The target is a methyltransferase family protein from an unclassified Rhizobium.

Target sequence: MPGRGFDLWYSRLVLQHNPPPVTLSILEKAFSGLPPHGVAIVHVRTHEDGYSFKVADYLKGGFKLDMEMHSTPQHSILELADKTGCRLFELHEEPGHIDNVTSIFVFVKK

Starting binder: GETPEQRVREILRAFVKLLRENGVPVDRKLKEFPVKDDPDDPDSDGDAFALSLTSFVELVDELFKKDPDKLFTIMNALKEKFGIRVIFNFSLSN

In silico complex, binder last:
């Protein structure tokens, strides 16, 4: 069973429970691991009203009782994809939420 | 010769084919987001694919929530029948 190669990397919802630097690290590994013409579909929160991430505040932060929710900006994900040789094929924003944006990206490795 | 864009469409079509073969109601969901496929209109394919992608993501989410064993069966069939290896990252409901 090949556990090292993949043609499609699909992530839905799970990334948004990580702070943005962690999400970007996960995506960097996924994008770097795509073979030529491999596909990544990424569904993640990319905006939330009032959200701001500061690493120093996060590292000082107290214990949290609920699952964390984070937003990783679209531009950061797009810049990372370009850096790792991926082309944006499609980007959609999910409808129905007034104060936050969840995005669906389709990336293809060049 | 295959372009990256053709590869995306090939992978998604294979997945949709397996969803249909396994009784997932793909056609009902696609009717809610109609696909415009007019080869004489240079703008139609982009909109059609966009609508199709949204429906695809929703179908996969609904299937994972309702019958994850069927989704895993489809993932194995993608590998066995089409040579398409998939990594899925899903969270439990929250």
């Amino acid at each position: 069973m090949p556990g090292r190669g993949f043609d499609l990397w699909y992530s839905r919802l799970v990334l948004q429970h990580n702070p943005p630097p962690v999400t970007l690290s996960i995506l960097e590994k996924a994008f770097s691991g795509l073979p030529p013409h491999g596909v990544a579909i990424v569904h993640v929160r990319t905006h939330e009203d009032g959200y701001s991430f500061k690493v120093a505040d996060y590292l000082k932060g107290g214990f949290k009782l609920d699952m964390e929710m984070h937003s990783t900006p679209q531009h950061s994900i797009l810049e990372l994809a370009d850096k790792t040789g991926c082309r944006l094929f499609e980007l959609h924003e999910e409808p129905g939420h007034i104060d936050n944006v969840t995005s669906i990206f389709v990336f293809v490795k060049k | 010769g295959e372009t990256p864009e053709q590869r995306v469409r090939e992978i998604l079509r294979a997945f949709v084919k397996l969803l249909r073969e396994n009784g997932v109601p793909v056609d009902r969901k696609l009717k809610e987001f109609p696909v415009k496929d007019d080869p004489d209109d240079p703008d139609s394919d982009g909109d059609a694919f966009a609508l199709s992608l949204t429906s695809f993501v929703e179908l996969v989410d609904e299937l994972f929530k309702k019958d994850p064993d069927k989704l895993f069966t489809i993932m194995n069939a993608l590998k066995e029948k089409f040579g398409i290896r998939v990594i899925f990252n899903f969270s439990l409901s929250n």

None of these binders has been made or assayed, so every structure and binding effect is a prediction.

What happens if binder Pro4 goes to Asp and Ile87 to Phe? Pro4, in the first helix, rests against target His37 and Val108. Ile87, in the binder's strand, lies on target Phe6 and Trp9 and makes backbone hydrogen bonds with Leu8 and Tyr10.

Result: The pair is computed to be favorable and gives the new working design. Asp4 forms a salt bridge with target Arg87 and touches Phe89 and Val108, while Phe87 keeps the old strand contacts. Either the charge pairing or a ring among aromatic neighbors could account for the gain.

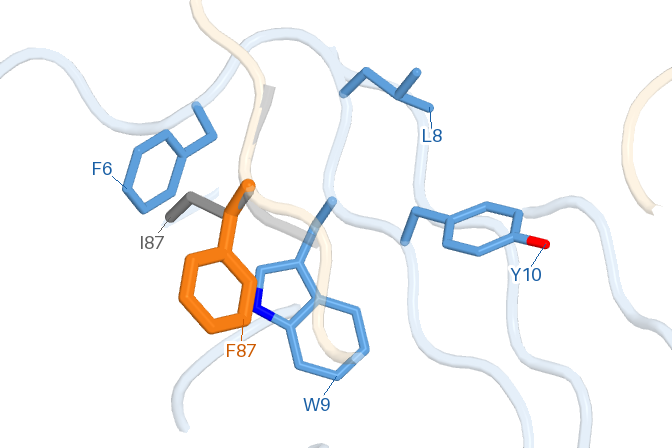
Binder Ile87 to Phe beside target Phe6, Leu8, Trp9 and Tyr10, with the old side chain gray, the new one orange and target residues blue. Only one of the repeated predictions is pictured each time, with dashes for its possible hydrogen bonds; a bond that most other predictions lack is treated as absent in the text.

How does Gly83 to Val fare? This binder loop residue only grazes target Asp7.

Result: It is computed to be strongly unfavorable and is dropped. The binder can no longer be placed reliably on the target. Glycine allows backbone angles that branched valine resists, and the loop may need them.

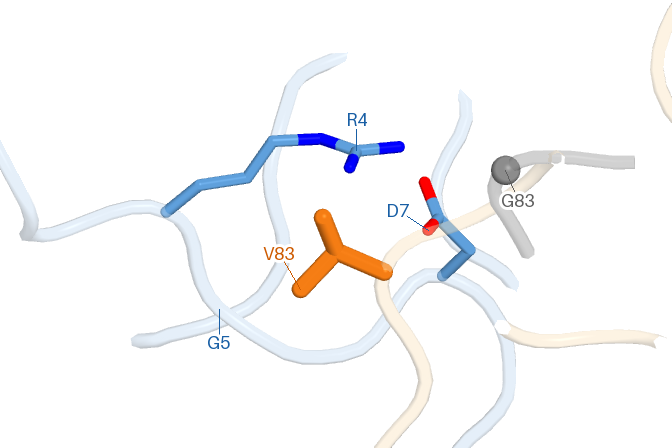
Binder Gly83 to Val, overlaid on the earlier pose, near target Arg4, Gly5 and Asp7.

What about binder Thr3 to Val with Ile11 to Arg? Thr3, in a loop, brushes target His37, while Ile11, in the first helix, sits against target Leu8 and Val39.

Result: This round is computed to be strongly unfavorable, with no dependable bound arrangement, so the working design stays. A charge forced onto a nonpolar patch is the likeliest cause, although Val3 may contribute.

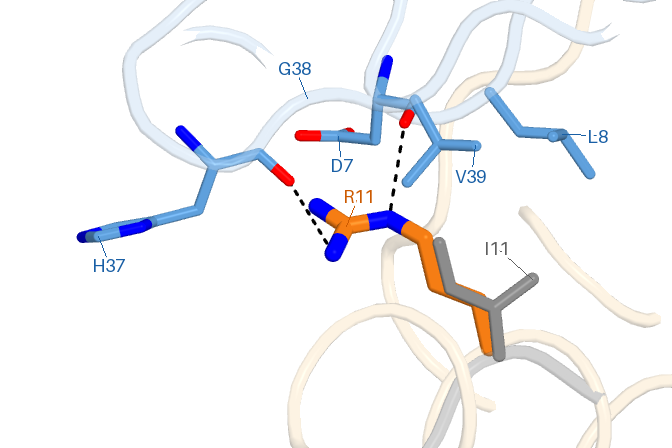
Binder Ile11 to Arg among target Asp7, Leu8, His37 and Val39.

What follows from binder Arg7 to Val and Phe90 to Ile? Arg7, in the first helix, forms a salt bridge with target Asp7 and touches His37. Phe90, in the strand, leans on target Tyr10.

Result: Together they are computed to be favorable, and both are kept. Val7 gives up the salt bridge but still meets target His37, and Ile90 stays on Tyr10. Binder Ser91 gains a backbone hydrogen bond with target Arg12 and contact with Leu13, so longer strand pairing may outweigh the lost charge pair.

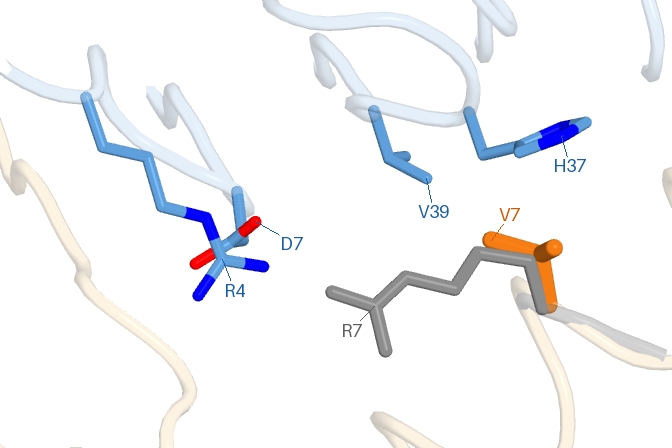
Binder Arg7 to Val with target Arg4, Asp7, His37 and Val39.

In the binder loop after the strand, what do Ser91 to Lys, Leu92 to Ile and Ser93 to Thr do? Ser91 bonds to the backbone of target Arg12 and touches Leu13. Leu92 has no lasting target contact, and Ser93 skims target Leu13, His17 and Met67.

Result: The trio is computed to be unfavorable and is set aside. Lys91 reaches target Val14 and hydrogen-bonds to His17, Thr93 settles on Leu13, and Ile92 remains without a partner. The backbone bond to target Arg12 disappears, perhaps costing more than the new contacts return.

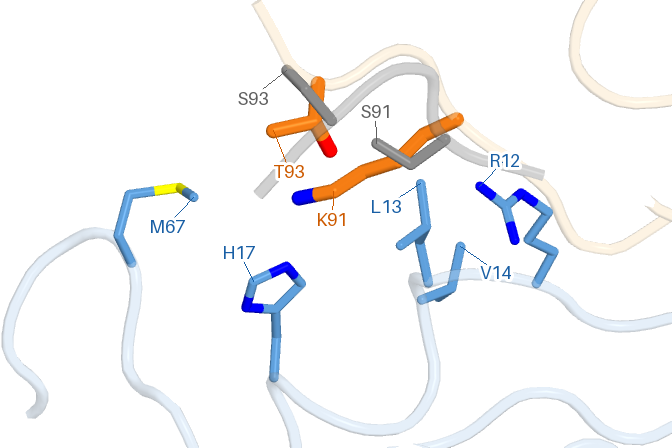
Binder Ser91 to Lys and Ser93 to Thr near target Arg12, Leu13, Val14, His17 and Met67.

What is the effect of binder Val7 to Ser, where valine touches target His37?

Result: The substitution is computed to be about neutral, and Val7 stays. Serine makes only glancing contact with target His37, Val39 and Val108, which suggests that valine's packing here contributes little.

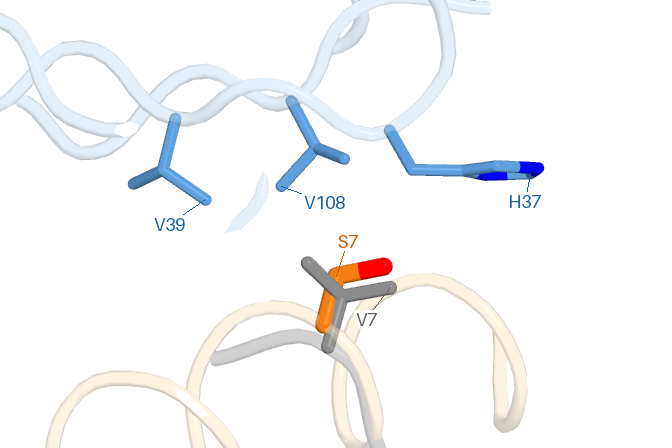
Binder Val7 to Ser beside target His37, Val39 and Val108.

How do binder Val57 to Gln and Asn89 to Tyr compare with the working design? Val57, in the third helix, contacts target Tyr10 and Arg12. Asn89, in the strand, pairs with the backbones of those same residues, hydrogen-bonds to target Ser11 and touches Val14.

Result: The combination is computed to be strongly unfavorable and is discarded. Gln57 adds contact with target Ile104, and Tyr89 spreads onto Trp9, Leu15 and Ile26, but binder positions 89 and 91 both lose their backbone bonds to target Arg12. The bulky ring may pry the strands apart, though the polar glutamine could also be costly.

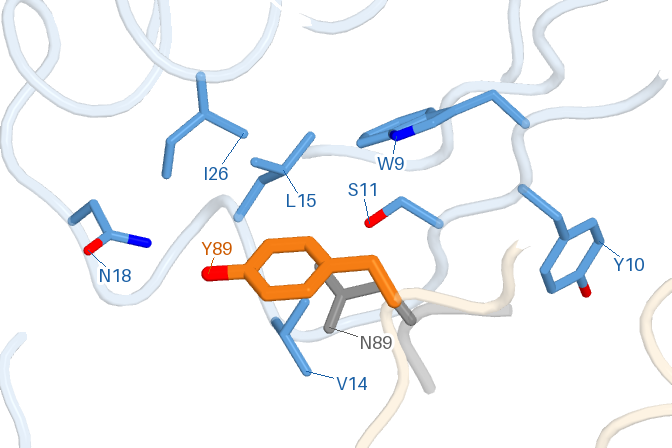
Binder Asn89 to Tyr amid target Trp9, Tyr10, Ser11, Val14, Leu15 and Ile26.

What if binder Phe56 goes to Tyr and Phe87 to Trp? Phe56, in the third helix, lies against target Tyr10 and Ile41. Phe87 covers target Phe6 and Trp9 while its backbone pairs with Leu8 and Tyr10.

Result: No trustworthy complex emerges, and the pair, computed to be strongly unfavorable, is rejected. Both rings gain bulk and a polar group, which one or both sites may be too snug to accept.

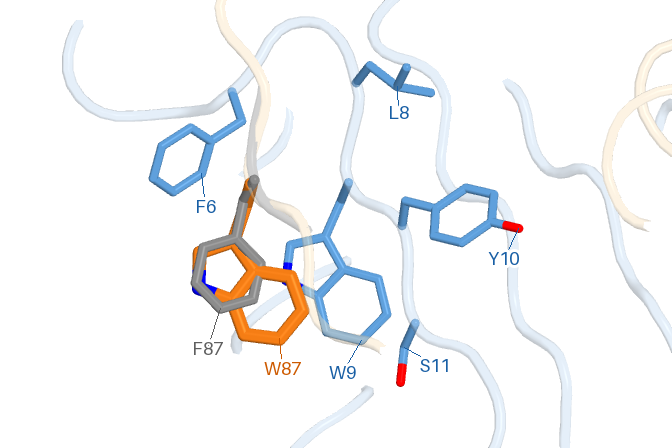
Binder Phe87 to Trp with target Phe6, Leu8, Trp9, Tyr10 and Ser11.

And binder Phe87 to Met alone, at that same contact with target Phe6 and Trp9?

Result: Methionine is computed to be unfavorable, so Phe87 remains. Met87 keeps the same partners, but several contacts elsewhere lapse, including the backbone bond from binder Ser91 to target Arg12. A flat, rigid ring probably seats the strand better than a flexible chain.

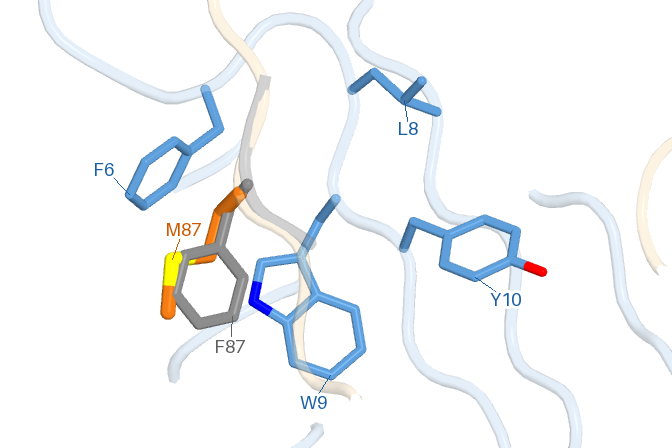
Binder Phe87 to Met against target Phe6, Leu8, Trp9 and Tyr10.

What comes of Asp4 to Pro with Glu5 to Ala in the binder's first helix? Both residues touch target Phe89, and Asp4 also contacts Val108 and forms the salt bridge with target Arg87.

Result: This change is computed to be unfavorable and is not adopted. Pro4 and Ala5 preserve the packing, leaving the lost salt bridge as the most plausible explanation.

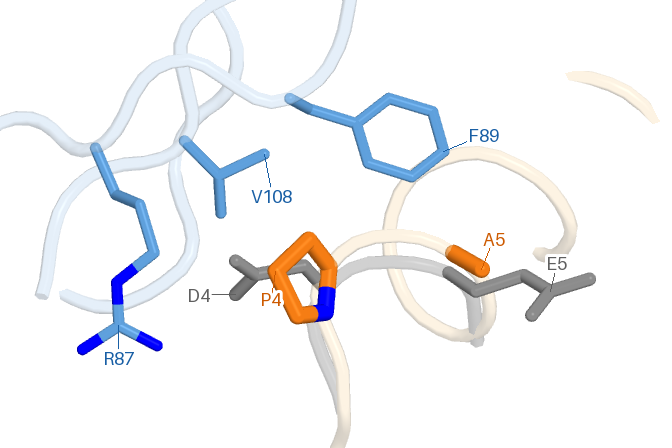
Binder Asp4 to Pro and Glu5 to Ala beside target Arg87, Phe89 and Val108.

What does binder Ile84 to Val do? Ile84, in the loop before the strand, has only faint contact with target Asp7.

Result: Removing this one methyl group is computed to be strongly unfavorable, and Ile84 is retained. Val84 grazes target Asp7 and Leu8, and binder Thr54 loses touch with target His92. These small shifts do not explain so large an effect.

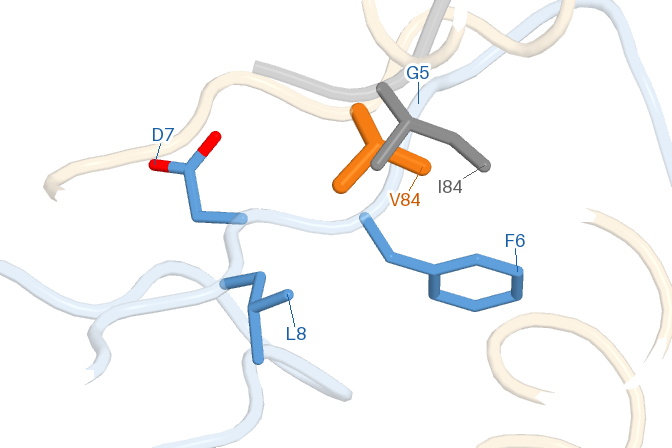
Binder Ile84 to Val near target Gly5, Phe6, Asp7 and Leu8.

How about binder Ser91 to Gly? The serine touches target Leu13 and shares a backbone hydrogen bond with Arg12.

Result: Glycine is computed to be favorable and joins the working design. It loses the contact with target Leu13 but keeps the bond to Arg12. The backbone seems to be what matters here, and glycine may let it pair with less strain.

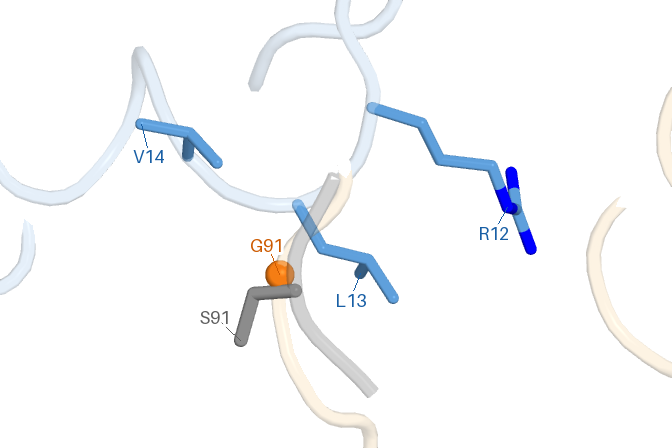
Binder Ser91 to Gly alongside target Arg12, Leu13 and Val14.

What happens with binder Glu5 to Asp and Asn89 to His? Glu5 rests on target Phe89. Asn89 pairs with target Tyr10 and Arg12, touches Ser11 and Val14, and hydrogen-bonds to Ser11.

Result: The two are computed to be strongly unfavorable, and neither is kept. His89 holds the backbone pairing but loses the hydrogen bond to target Ser11. Asp5 still touches target Phe89, though binder Asp4 no longer does. Asparagine's compact amide may suit this site especially well, but the round does not separate the substitutions.

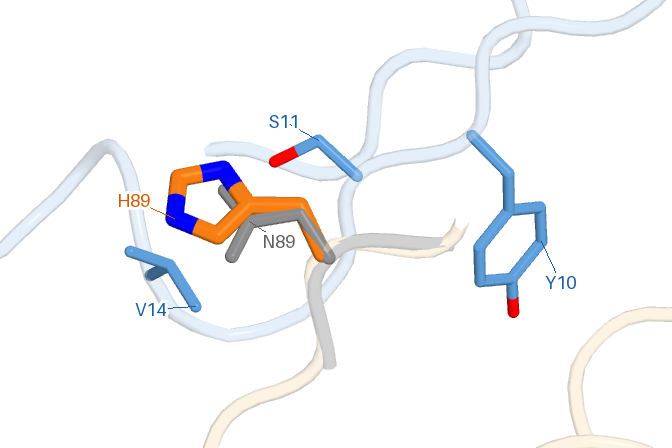
Binder Asn89 to His with target Tyr10, Ser11 and Val14.

Where do binder Glu2 to Leu, Leu53 to Ile and Thr54 to Leu lead? Glu2, in the opening loop, brushes target His37. In the third helix, Leu53 contacts target Ile41, Glu90, Ile104 and Val106, and Thr54 meets His92.

Result: The set is computed to be favorable, and all three carry forward. Leu2 still only brushes target His37, Ile53 keeps just Val106, and Leu54 stays on His92. The contacts do not explain the gain, though leucine's greater preference for helices over threonine might help.

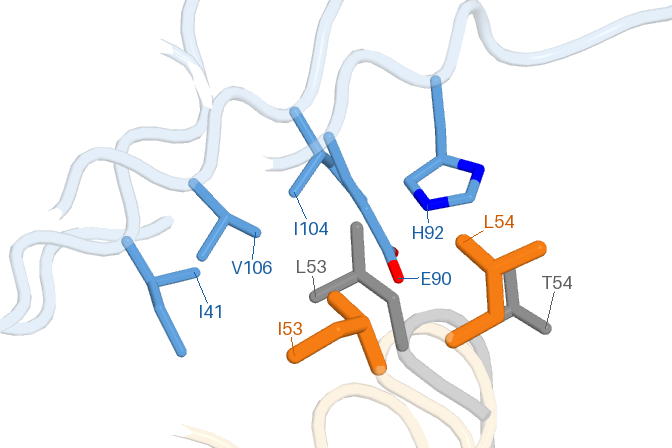
Binder Leu53 to Ile and Thr54 to Leu facing target Ile41, Glu90, His92, Ile104 and Val106.

What of binder Leu54 to Tyr, Val86 to Ile and Phe87 to His? Leu54 touches target His92, while in the strand Val86 lies on target Leu8, and Phe87 on Phe6 and Trp9.

Result: The working design stands, as this round is computed to be strongly unfavorable. Tyr54 leaves target His92 for Glu94, Pro95 and Ile104. Ile86 and His87 keep their partners, but binder Phe88 loses target Leu8. A more polar ring on the aromatic patch may be responsible, as may the added bulk at 54 or 86.

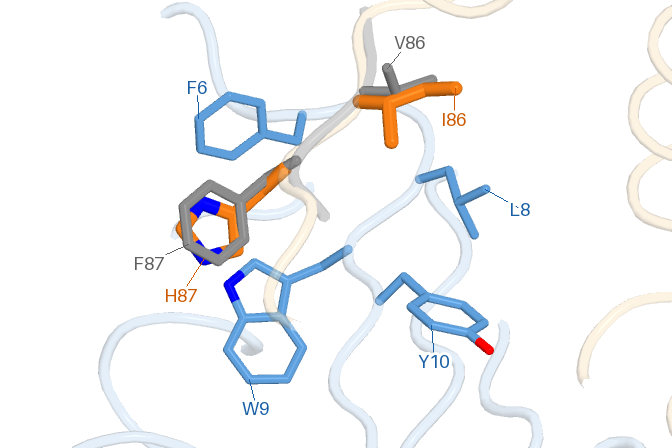
Binder Phe87 to His and Val86 to Ile beside target Phe6, Leu8, Trp9 and Tyr10.

What does binder Glu5 to Ala do by itself, where glutamate touches target Phe89?

Result: It is computed to be essentially neutral, and Glu5 stays. Alanine maintains the contact, so the charge appears dispensable. This suggests that the earlier penalty for changing positions 4 and 5 together came mainly from Asp4 to Pro.

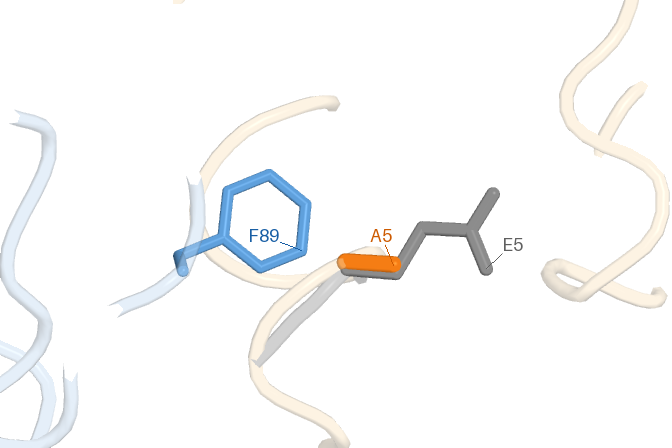
Binder Glu5 to Ala next to target Phe89.

How does binder Val7 to Ala turn out, given valine's contact with target His37?

Result: The effect is computed to be negligible, so Val7 is retained. Ala7 also reaches target His37. As with serine, a smaller side chain seems to serve about equally well.

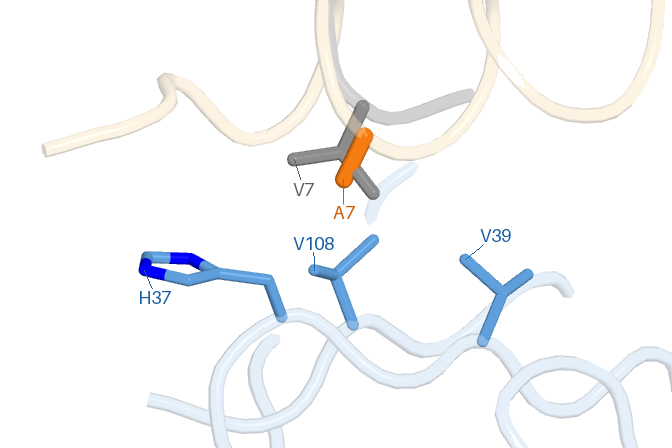
Binder Val7 to Ala near target His37, Val39 and Val108.

The best design overall carries Glu2 to Leu, Pro4 to Asp, Arg7 to Val, Leu53 to Ile, Thr54 to Leu, Ile87 to Phe, Phe90 to Ile and Ser91 to Gly. It is computed to be far more favorable than the start, with a confidently predicted interface.

Final binder: GLTDEQVVREILRAFVKLLRENGVPVDRKLKEFPVKDDPDDPDSDGDAFALSILSFVELVDELFKKDPDKLFTIMNALKEKFGIRVFFNIGLSN

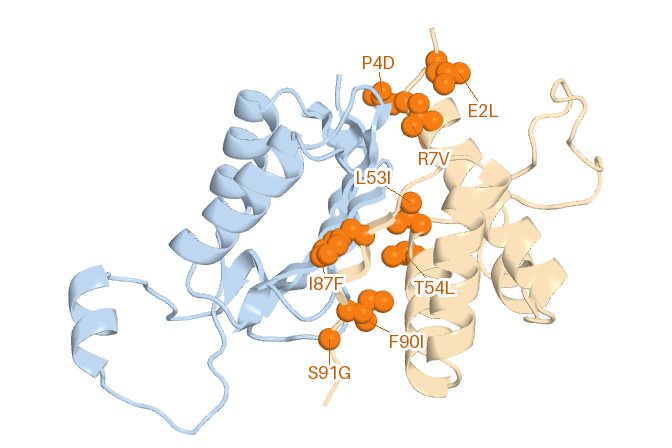
The whole final complex, with the target pale blue, the binder pale orange and side chains that differ from the start as orange spheres.

Against this target, the predictions favor a binder whose residues 85 to 91 pair backbone to backbone with target Asp7 through Arg12. Along that stretch they prefer phenylalanine at 87 against target Phe6 and Trp9, asparagine at 89 bonding to target Ser11, and glycine at 91.

The favored helices supply nonpolar side chains at binder positions 8, 11, 53, 54, 56, 57 and 60 to cover the target's sheet. They also place acids at 4 and 61, opposite target Arg87 and Arg12 respectively, although 8, 60 and 61 are never varied. Binder position 5 tolerates alanine, and 7 accepts valine, serine or alanine.

The predictions argue against valine in place of binder Gly83 or Ile84, however little those residues touch the target. With less certainty, because the substitutions come in groups, they also disfavor a positive charge at 11, a larger or more polar ring at 87, and a ring at 89. Extra side-chain contacts appear to be a poor trade for backbone pairing with target Arg12.